The target, an outer membrane beta-barrel protein from Comamonadaceae: MKTMKFKFLALAALTCLSTTVMAQNIKGYIGFGGGSAFSSIKNTSTGNTSDYSTSSSVFFGGARINENFAVEAEYLSTGDFKDTGVHLKASGYGLSGVFSKPVGNWTFSGKVGLTSISTKLSATPGYVLTVPADQTKAGISFGGMIDYSFTQHAALRVALSSYDYEAGAGALSGRMGTLNVAGVFSF

The starting design, a 68-residue minibinder: SKEMIKQIEKQIDINKMALRQLKKEAKKEKPGDKRFNIEMRIPALKFIIFMYKLLLKEVEAEEAAANQ

The two are predicted to dock like this:
Amino acid sequence: MKTMKFKFLALAALTCLSTTVMAQNIKGYIGFGGGSAFSSIKNTSTGNTSDYSTSSSVFFGGARINENFAVEAEYLSTGDFKDTGVHLKASGYGLSGVFSKPVGNWTFSGKVGLTSISTKLSATPGYVLTVPADQTKAGISFGGMIDYSFTQHAALRVALSSYDYEAGAGALSGRMGTLNVAGVFSF
Amino acid sequence: SKEMIKQIEKQIDINKMALRQLKKEAKKEKPGDKRFNIEMRIPALKFIIFMYKLLLKEVEAEEAAANQ
């Protein structure tokens, strides 16, 4: 995927969301929450895979085009995925189409999107990184969400998402999953 | 590209002005649904400005690398 095409789409999507917030032409929402991030991390030199988990935080905003479709932007951040001698932290942003089916107060949704995930490796005392500390990778995200609406303005969301990432100039790779609970506030 | 940087910077400025106007409008309103709807747009605009800044940083880094 060419990164400039991603950035042009991101600019267009953010401008659409901004217009929604300023003009009230389309219903908008924001939300925030957190939970767990988990990953199976493959060491490309040995082929070994290790499983890790840490905290997750998410902030998002969207424009509800109709009851079945929204455009959503998100920012995510994790705690440290820890191993001997090295910590890995991920953060990034994404822009997604959200496909929804409302059933009473419940809304069942899937999302697919484009992301830019940045990773940072840190050496613990007594260790030295042999790979670059920082990497940013464009990728594809997908996920599912269930929202329960308490009112026309407030809902609870449980979301399970998957994101592409790489670290250390490709020395570490995988998909990161998140399981988050969030409040969603519509206007 | 340099045009994309210019466009993102323009959008940040537009949204900052809109944010100031929303804050002003919220203070004029009595507590109620109208004030709530304006007040919820404030953190939404702050989030959008944050996202524009993230995008700007990435485009600027790409432009700098292309000029090496």
């Amino acid at each position: 995927m060419k990164t400039m095409k991603f950035k042009f789409l991101a600019l267009a999507a953010l401008t659409c969301l901004s217009t929604t917030v300023m003009a009230q032409n389309i219903k908008g929402y924001i939300g925030f929450g957190g939970g767990s991030a988990f990953s199976s991390i493959k060491n490309t030199s040995t082929g070994n895979t290790s499983d890790y988990s840490t905290s997750s935080s998410v902030f998002f905003g969207g424009a509800r085009i109709n009851e079945n479709f929204a455009v959503e932007a998100e920012y995510l951040s994790t705690g440290d995925f820890k191993d001997t001698g090295v910590h890995l932290k991920a953060s990034g942003y994404g822009l997604s189409g959200v496909f929804s089916k409302p059933v009473g107060n419940w809304t069942f949704s899937g999302k697919v999107g484009l992301t830019s995930i940045s990773t940072k490796l840190s050496a613990t005392p007594g260790y030295v990184l042999t790979v670059p500390a920082d990497q940013t990778k464009a990728g594809i995200s997908f996920g599912g969400m269930i929202d329960y609406s308490f009112t026309q303005h407030a809902a609870l969301r449980v979301a399970l998402s998957s994101y592409d990432y790489e670290a250390g100039a490709g020395a570490l790779s995988g998909r990161m999953g998140t399981l988050n609970v969030a409040g969603v506030f519509s206007f | 590209s340099k045009e994309m940087i210019k466009q993102i910077e323009k959008q940040i400025d537009i949204n900052k002005m809109a944010l100031r106007q929303l804050k002003k409008e919220a203070k004029k309103e009595k507590p109620g649904d109208k004030r709530f709807n304006i007040e919820m747009r404030i953190p939404a605009l702050k989030f959008i400005i944050f996202m524009y800044k993230l995008l700007l940083k990435e485009v600027e880094a790409e432009e700098a690398a292309a000029n090496q």

The site combines a helix near the target's N-terminus, from Thr3 to Met22, with neighboring strands that carry Ile30, Phe59 to Gly61, Ala73 to Tyr75, Tyr93, Phe185 and Phe187. The binder's first helix touches the target's helix, while its second meets both helix and strands. Every structure and binding change here is a computational prediction, not an observation. Each trial mutates the incumbent, the best design so far, and is compared with it.

Trial 1 combines N15E and F50L, and the predicted effect on binding is unfavorable. In the binder's first helix, Glu15 keeps the hydrogen bond that Asn15 makes to the target's Ser18. In the second, Phe50 rests against the target's Tyr75, but Leu50 finds no lasting partner. The lost aromatic contact is a plausible cost, though the new charge could also matter.

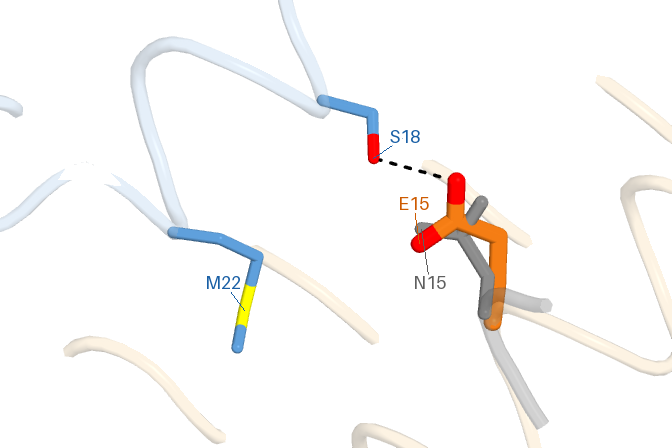
N15E near the target's Ser18 and Met22, with the old side chain in gray, the new one in orange and target residues in blue. Throughout, dashed lines are the polar contacts of just the one model drawn; the description keeps to bonds found in a majority of the models.

Trial 2 tries S1V and Y52E, which on this prediction would make binding much weaker. The variant cannot be placed reliably on the target. Ser1, at the binder's tip, only grazes the target's Met4, whereas Tyr52 lies against the target's Leu11 and Leu14 and hydrogen-bonds to Thr15. A carboxylate is probably a poor neighbor for those leucines.

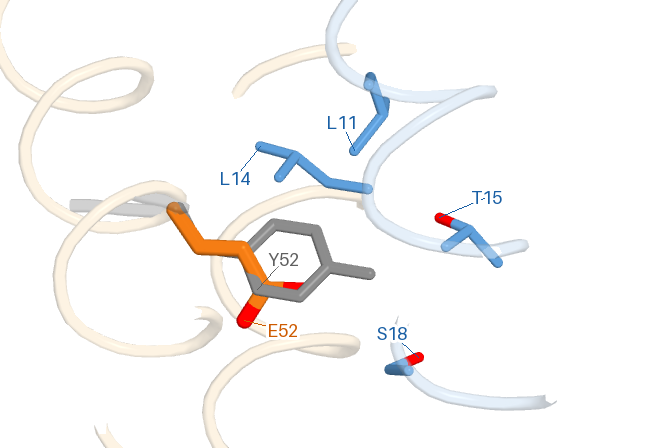
Y52E beside the target's Leu11, Leu14, Thr15 and Ser18.

Trial 3 brings M40I, R41H, F47I and L55M: strongly unfavorable, by prediction. No dependable binding arrangement emerges. In the incumbent, Met40 touches the target's Ile30, Phe185 and Phe187, Arg41 hydrogen-bonds to its Val21 backbone, Phe47 covers its strands, and Leu55 meets its Lys7, Ala10 and Leu11. With so much of the second helix altered, the blame cannot be divided.

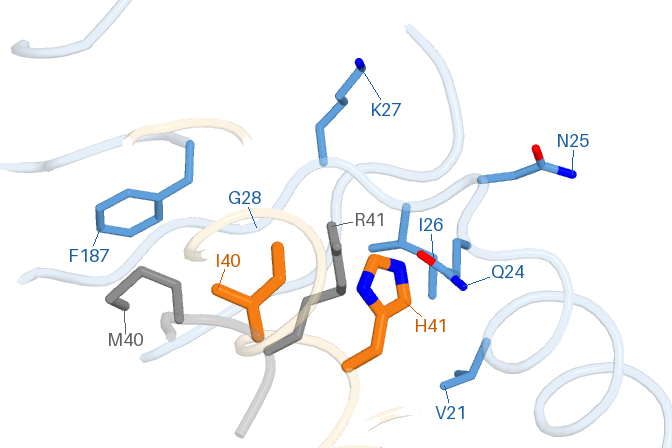
R41H and M40I, with the target's Val21, Gln24 to Gly28 and Phe187.

Trial 4 tests F47V alone, and the computed call is strongly unfavorable. The binder's Phe47 spreads across the target's Phe59, Phe60, Gly61, Ala73 and Glu74, and with valine the binder's position becomes uncertain. Glycine and alanine leave room on a sheet for a broad ring, which short, branched valine presumably cannot fill.

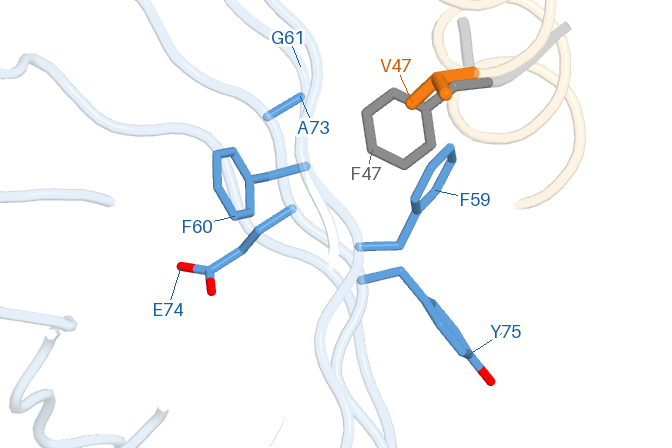
F47V over the target's Phe59 to Gly61 and Ala73 to Tyr75.

Trial 5 makes F36I, F47M, L55V and E62Y, and binding is predicted to weaken. Besides changing binder positions 47 and 55, it removes the Phe36 ring from the target's His153 and gives up Glu62's salt bridge to Lys7 and hydrogen bond to Thr3. The modelled complex is too uncertain to show what the replacements touch.

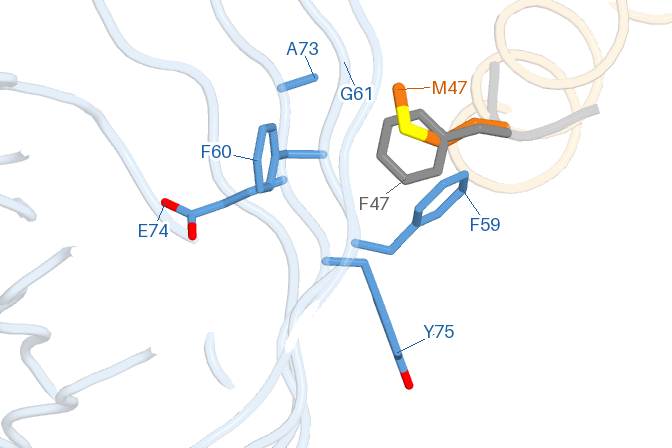
F47M among the target's Phe59 to Gly61 and Ala73 to Tyr75.

Trial 6 pairs A44I with Y52T: a large predicted loss, and no trustworthy placement. The binder's Ala44 sits against the target's Val21 and Phe187, where isoleucine may be too bulky. Threonine at 52 keeps a hydroxyl but lacks tyrosine's reach toward the target's helix. Either mutation could be responsible.

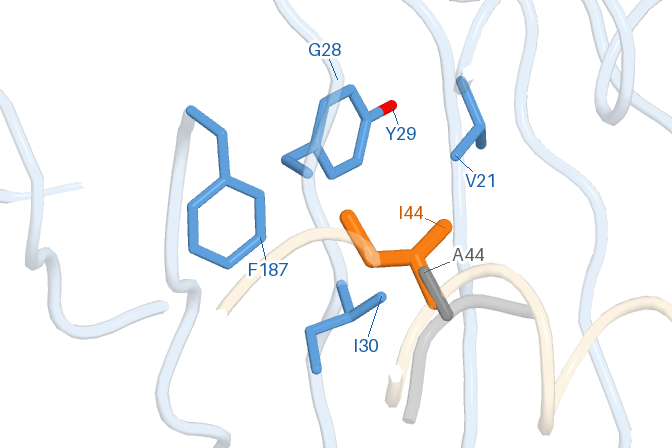
A44I near the target's Val21, Ile30 and Phe187.

Trial 7 introduces M4F, N37K, L45F and E62Y, and the prediction comes out unfavorable. The binder's Phe4 adds the target's Leu11 to its neighbors, Lys37 settles against His153, and Phe45 reaches Met22. But Tyr62 only leans on the target's Met4 and Lys7, without glutamate's polar bonds, and the binder's Ala18 and Ala44 lose touch with Met22 and Val21, respectively. The added bulk apparently fails to repay these losses.

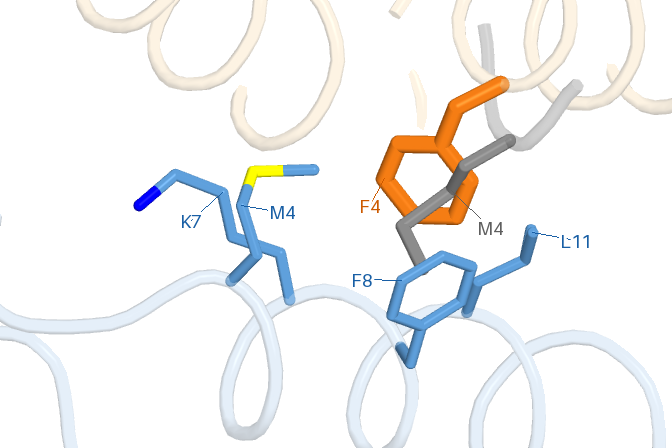
M4F beside the target's Met4, Lys7, Phe8 and Leu11.

With M4V, N37A, F47M and Y52L, trial 8 is expected to bind more weakly. The binder's Met4 lies against the target's Met4, Lys7 and Phe8, while Asn37 is marginal. The variant's placement is unresolved, but losing the rings at 47 and 52 may hurt even when both replacements are hydrophobic.

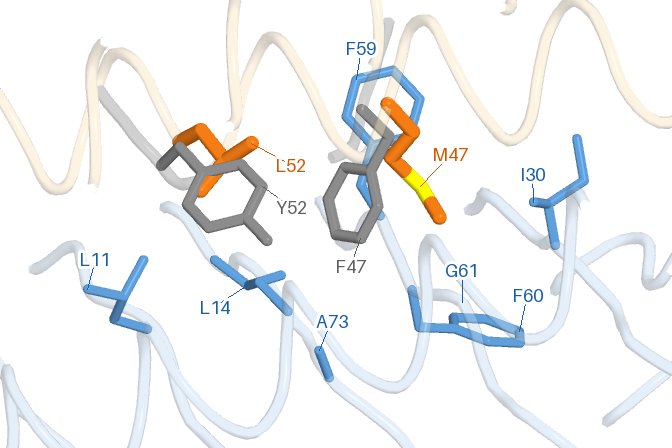
F47M and Y52L, with the target's Leu11, Leu14 and Phe59 to Gly61.

Trial 9 combines N15R, F47L, I48S and E62D: unfavorable, as modelled. The binder's Arg15 adds hydrogen bonds to the target's Thr15 backbone and Thr19, and Asp62 retains the Lys7 salt bridge. However, Leu47 holds only the target's Phe60, and Ser48 merely brushes Ser18, where isoleucine covers Leu17, Ser18 and Val21. The new polar bonds seem unable to offset a thinner hydrophobic center.

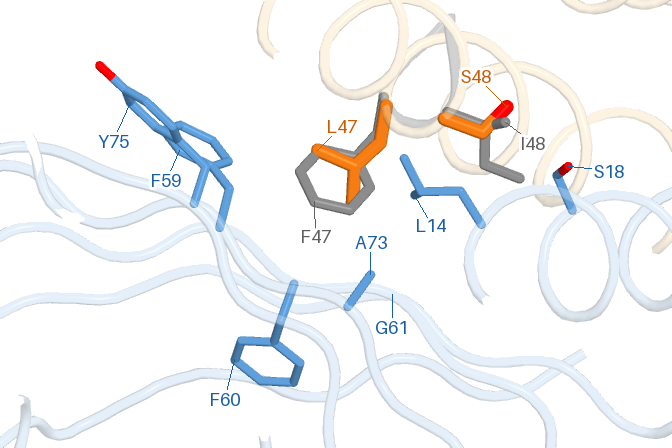
F47L and I48S, with the target's Leu14, Ser18 and Phe59 to Gly61.

Trial 10 tries M4E and Y52I, and the predicted verdict is unfavorable. The binder's Glu4 withdraws from the target's Lys7 and Phe8 and scarcely meets its Met4. Ile52 keeps the target's Leu14 but gives up Leu11 and the hydrogen bonds to Thr15. Both mutations loosen contact with the target's helix, so both may contribute.

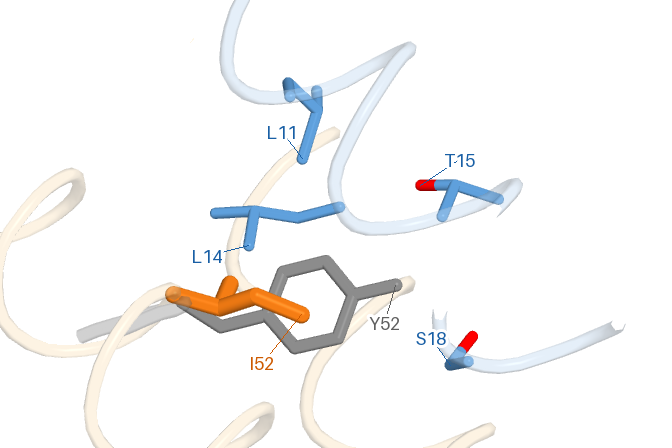
Y52I facing the target's Leu11, Leu14, Thr15 and Ser18.

Trial 11 pairs A18D with I48F, which on this prediction would make binding stronger. The binder's Asp18 touches the target's Met22, just as alanine does. Phe48 keeps the target's Leu17, Ser18 and Val21 and extends to Leu14 and Gly61, linking helix to sheet. Nearby, the target's Ser18 trades its hydrogen bond with the binder's Asn15 for one with Tyr52. The ring's wider reach is the likelier explanation, though it is not tested alone. Both mutations enter the incumbent.

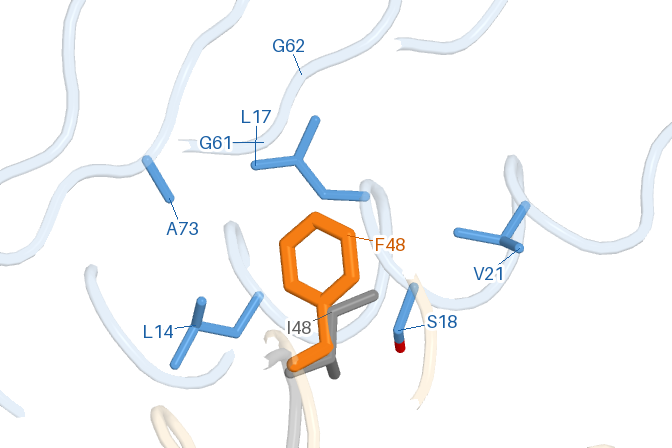
I48F among the target's Leu14, Leu17, Ser18, Val21 and Gly61.

Trial 12 is P43L alone: favorable, by prediction. In the incumbent, the binder's Pro43 only skims the target's Ile30. Leucine sits firmly against it, and the binder's Phe36 gains contact with the target's Phe185. Leucine offers more hydrophobic surface and, unlike proline, can donate a helical backbone hydrogen bond; either could help. The mutation is carried forward.

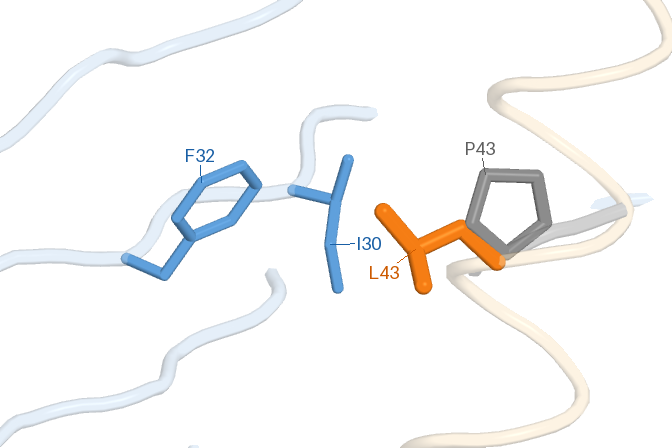
P43L next to the target's Ile30 and Phe32.

Trial 13 makes N37S, L45I, Y52H and L54V, and the computed call is favorable. Ile45 still meets the target's Val21, and Val54 its Tyr75 and Tyr93. Ser37 eases away from Phe187, while His52 keeps only Leu14 and sheds tyrosine's hydrogen bonds. Elsewhere, the binder's Met40 gains the target's Ile30 and Met51 gains Tyr75. Closer seating on the strands is possible, but the contacts do not clearly explain the improvement. All four mutations join the incumbent.

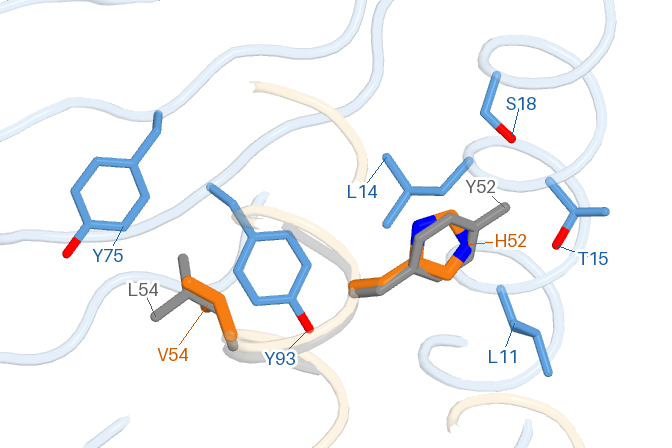
Y52H and L54V, with the target's Leu14, Ser18, Tyr75 and Tyr93.

Trial 14 applies F47S and H52L, and binding is predicted to be far weaker, with no reliable placement. In the incumbent, Phe47 touches the target's Ile30 as well as its earlier partners, and His52 touches Leu14. Since F47V alone is so costly in the predictions, the small, polar serine is the main suspect.

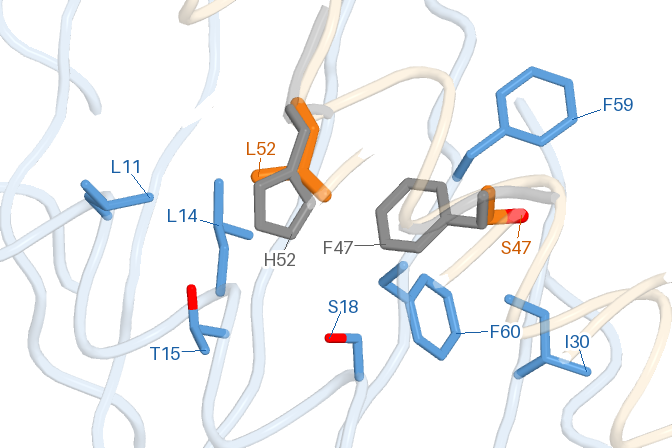
F47S and H52L laid onto the earlier design's pose, with the target's Leu14, Ile30, Phe59 and Phe60.

Trial 15 combines Q7H with F47S: another large predicted loss. In the binder's first helix, His7 improves on glutamine's glancing contact with the target's Leu11 and hydrogen-bonds to Thr15. Ser47, though, retains only the target's Phe59. The binder's Phe50 and Met51 also reach Phe59 now, but Phe36 loses Phe185 and Met40 loses Ile30. Neighbors apparently cannot stand in for the missing ring.

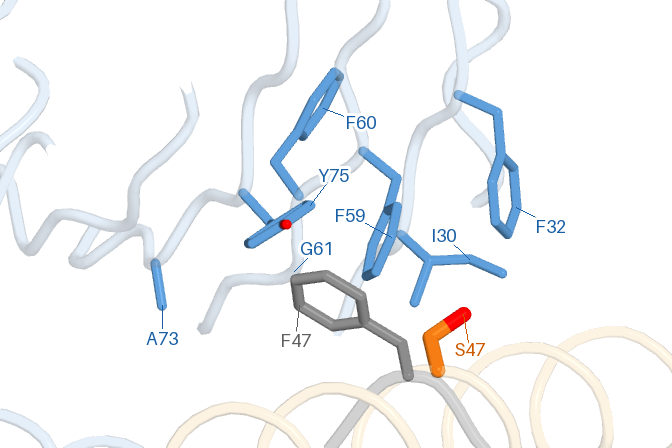
F47S over the target's Ile30, Phe59 to Gly61 and Ala73.

Trial 16 brings M40S, F47M, F48L and L55V, and the modelled effect is strongly unfavorable. Ser40 keeps only the target's Phe187. Met47 preserves much of the ring's footprint but misses Ala73 and Glu74, and Leu48 lets go of Leu14, Val21 and Gly61. Val55 touches Tyr93 instead of the target's helix. Hydrophobic coverage shrinks along the binder's second helix, which probably explains the drop.

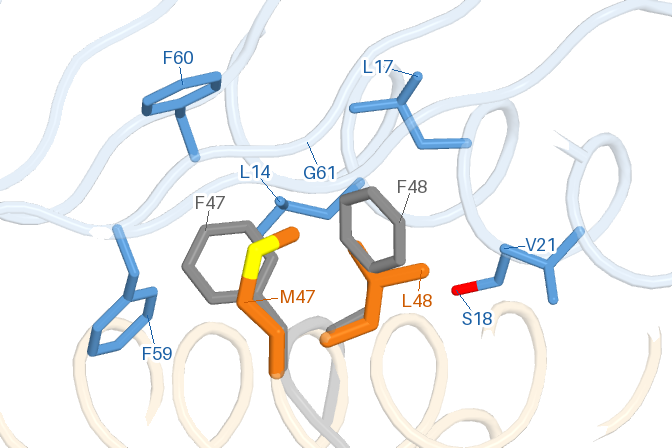
F47M and F48L, with the target's Leu14, Leu17, Ser18, Val21 and Phe59 to Gly61.

With R41K, F48V, H52L and E58A, trial 17 is predicted to bind much more weakly. Lys41 stays beside the target's Val21 and Phe187 but lacks arginine's hydrogen bonds to the Val21 and Ala23 backbone. Val48 reaches only Leu17 and Ser18, while Leu52 keeps Leu14. Ala58 forfeits glutamate's salt bridge to Lys7 and hydrogen bonds to Tyr93 and Ser116. Polar anchors and central packing go together, so their costs cannot be separated.

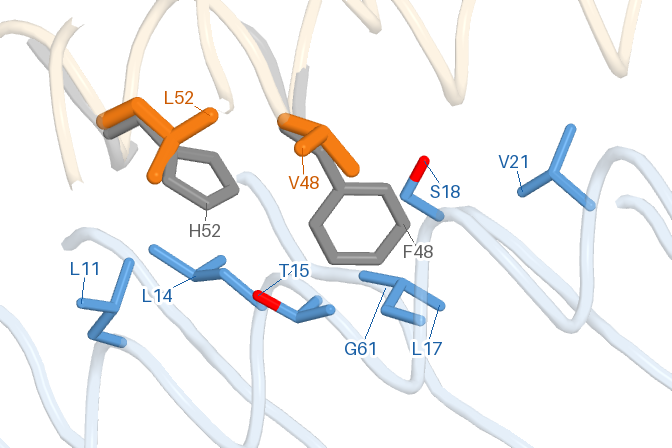
F48V and H52L facing the target's Leu14, Leu17, Ser18 and Val21.

Trial 18 pairs Q21D with A44S: little or no predicted effect. The binder's Gln21 hardly reaches the target's Met22, and aspartate makes no lasting contact. Ser44 keeps alanine's contacts with the target's Val21, Ile30 and Phe187, suggesting that a small hydroxyl fits here. The incumbent stays.

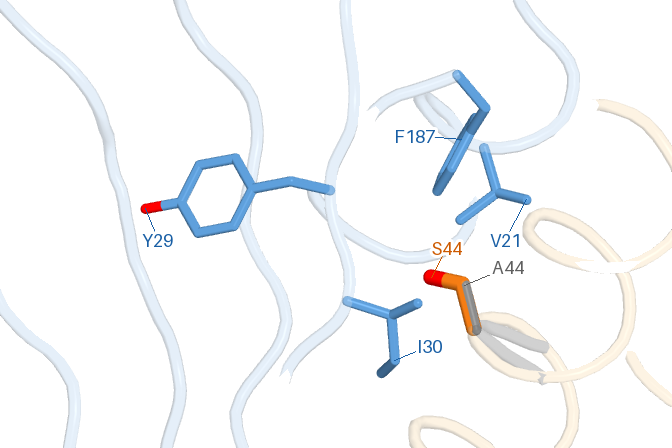
A44S among the target's Val21, Ile30 and Phe187.

The best design overall is the one from trial 13, carrying A18D, N37S, P43L, L45I, I48F, Y52H and L54V. It has a confidently modelled interface and is predicted to bind far better than the start.

Its sequence: SKEMIKQIEKQIDINKMDLRQLKKEAKKEKPGDKRFSIEMRILAIKFFIFMHKVLLKEVEAEEAAANQ

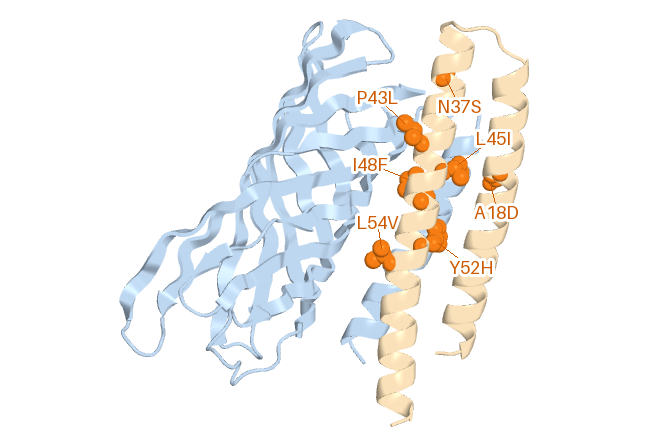
The final complex, with the target in pale blue, the binder in pale orange and side chains that differ from the start as orange spheres.

For this target, the predictions favor a hydrophobic binder helix spanning the target's helix and strands. At its center, they favor Phe47 over the patch around the target's Gly61 and Ala73, and Phe48 reaching from Leu14 and Val21 to Gly61. Leucine at binder position 43 suits the target's Ile30, and a small residue at 44, alanine or serine, fits beside it. The evidence for those at 47 and 43 is the most direct, since each position is mutated alone.

With support only from combined mutations, the predictions also favor keeping the binder's Met40, Phe50 and Leu55 as hydrophobic contacts, and tyrosine or histidine at 52 against the target's Leu14. Polar anchors flank this core: the binder's Arg41 bonds to the target's backbone, while Glu58 and Glu62 pair with its Lys7. The changes to avoid are shrinking the side chains at 47 or 48, putting an acid at 52, and giving up central packing or those anchors in exchange for contacts at the edge.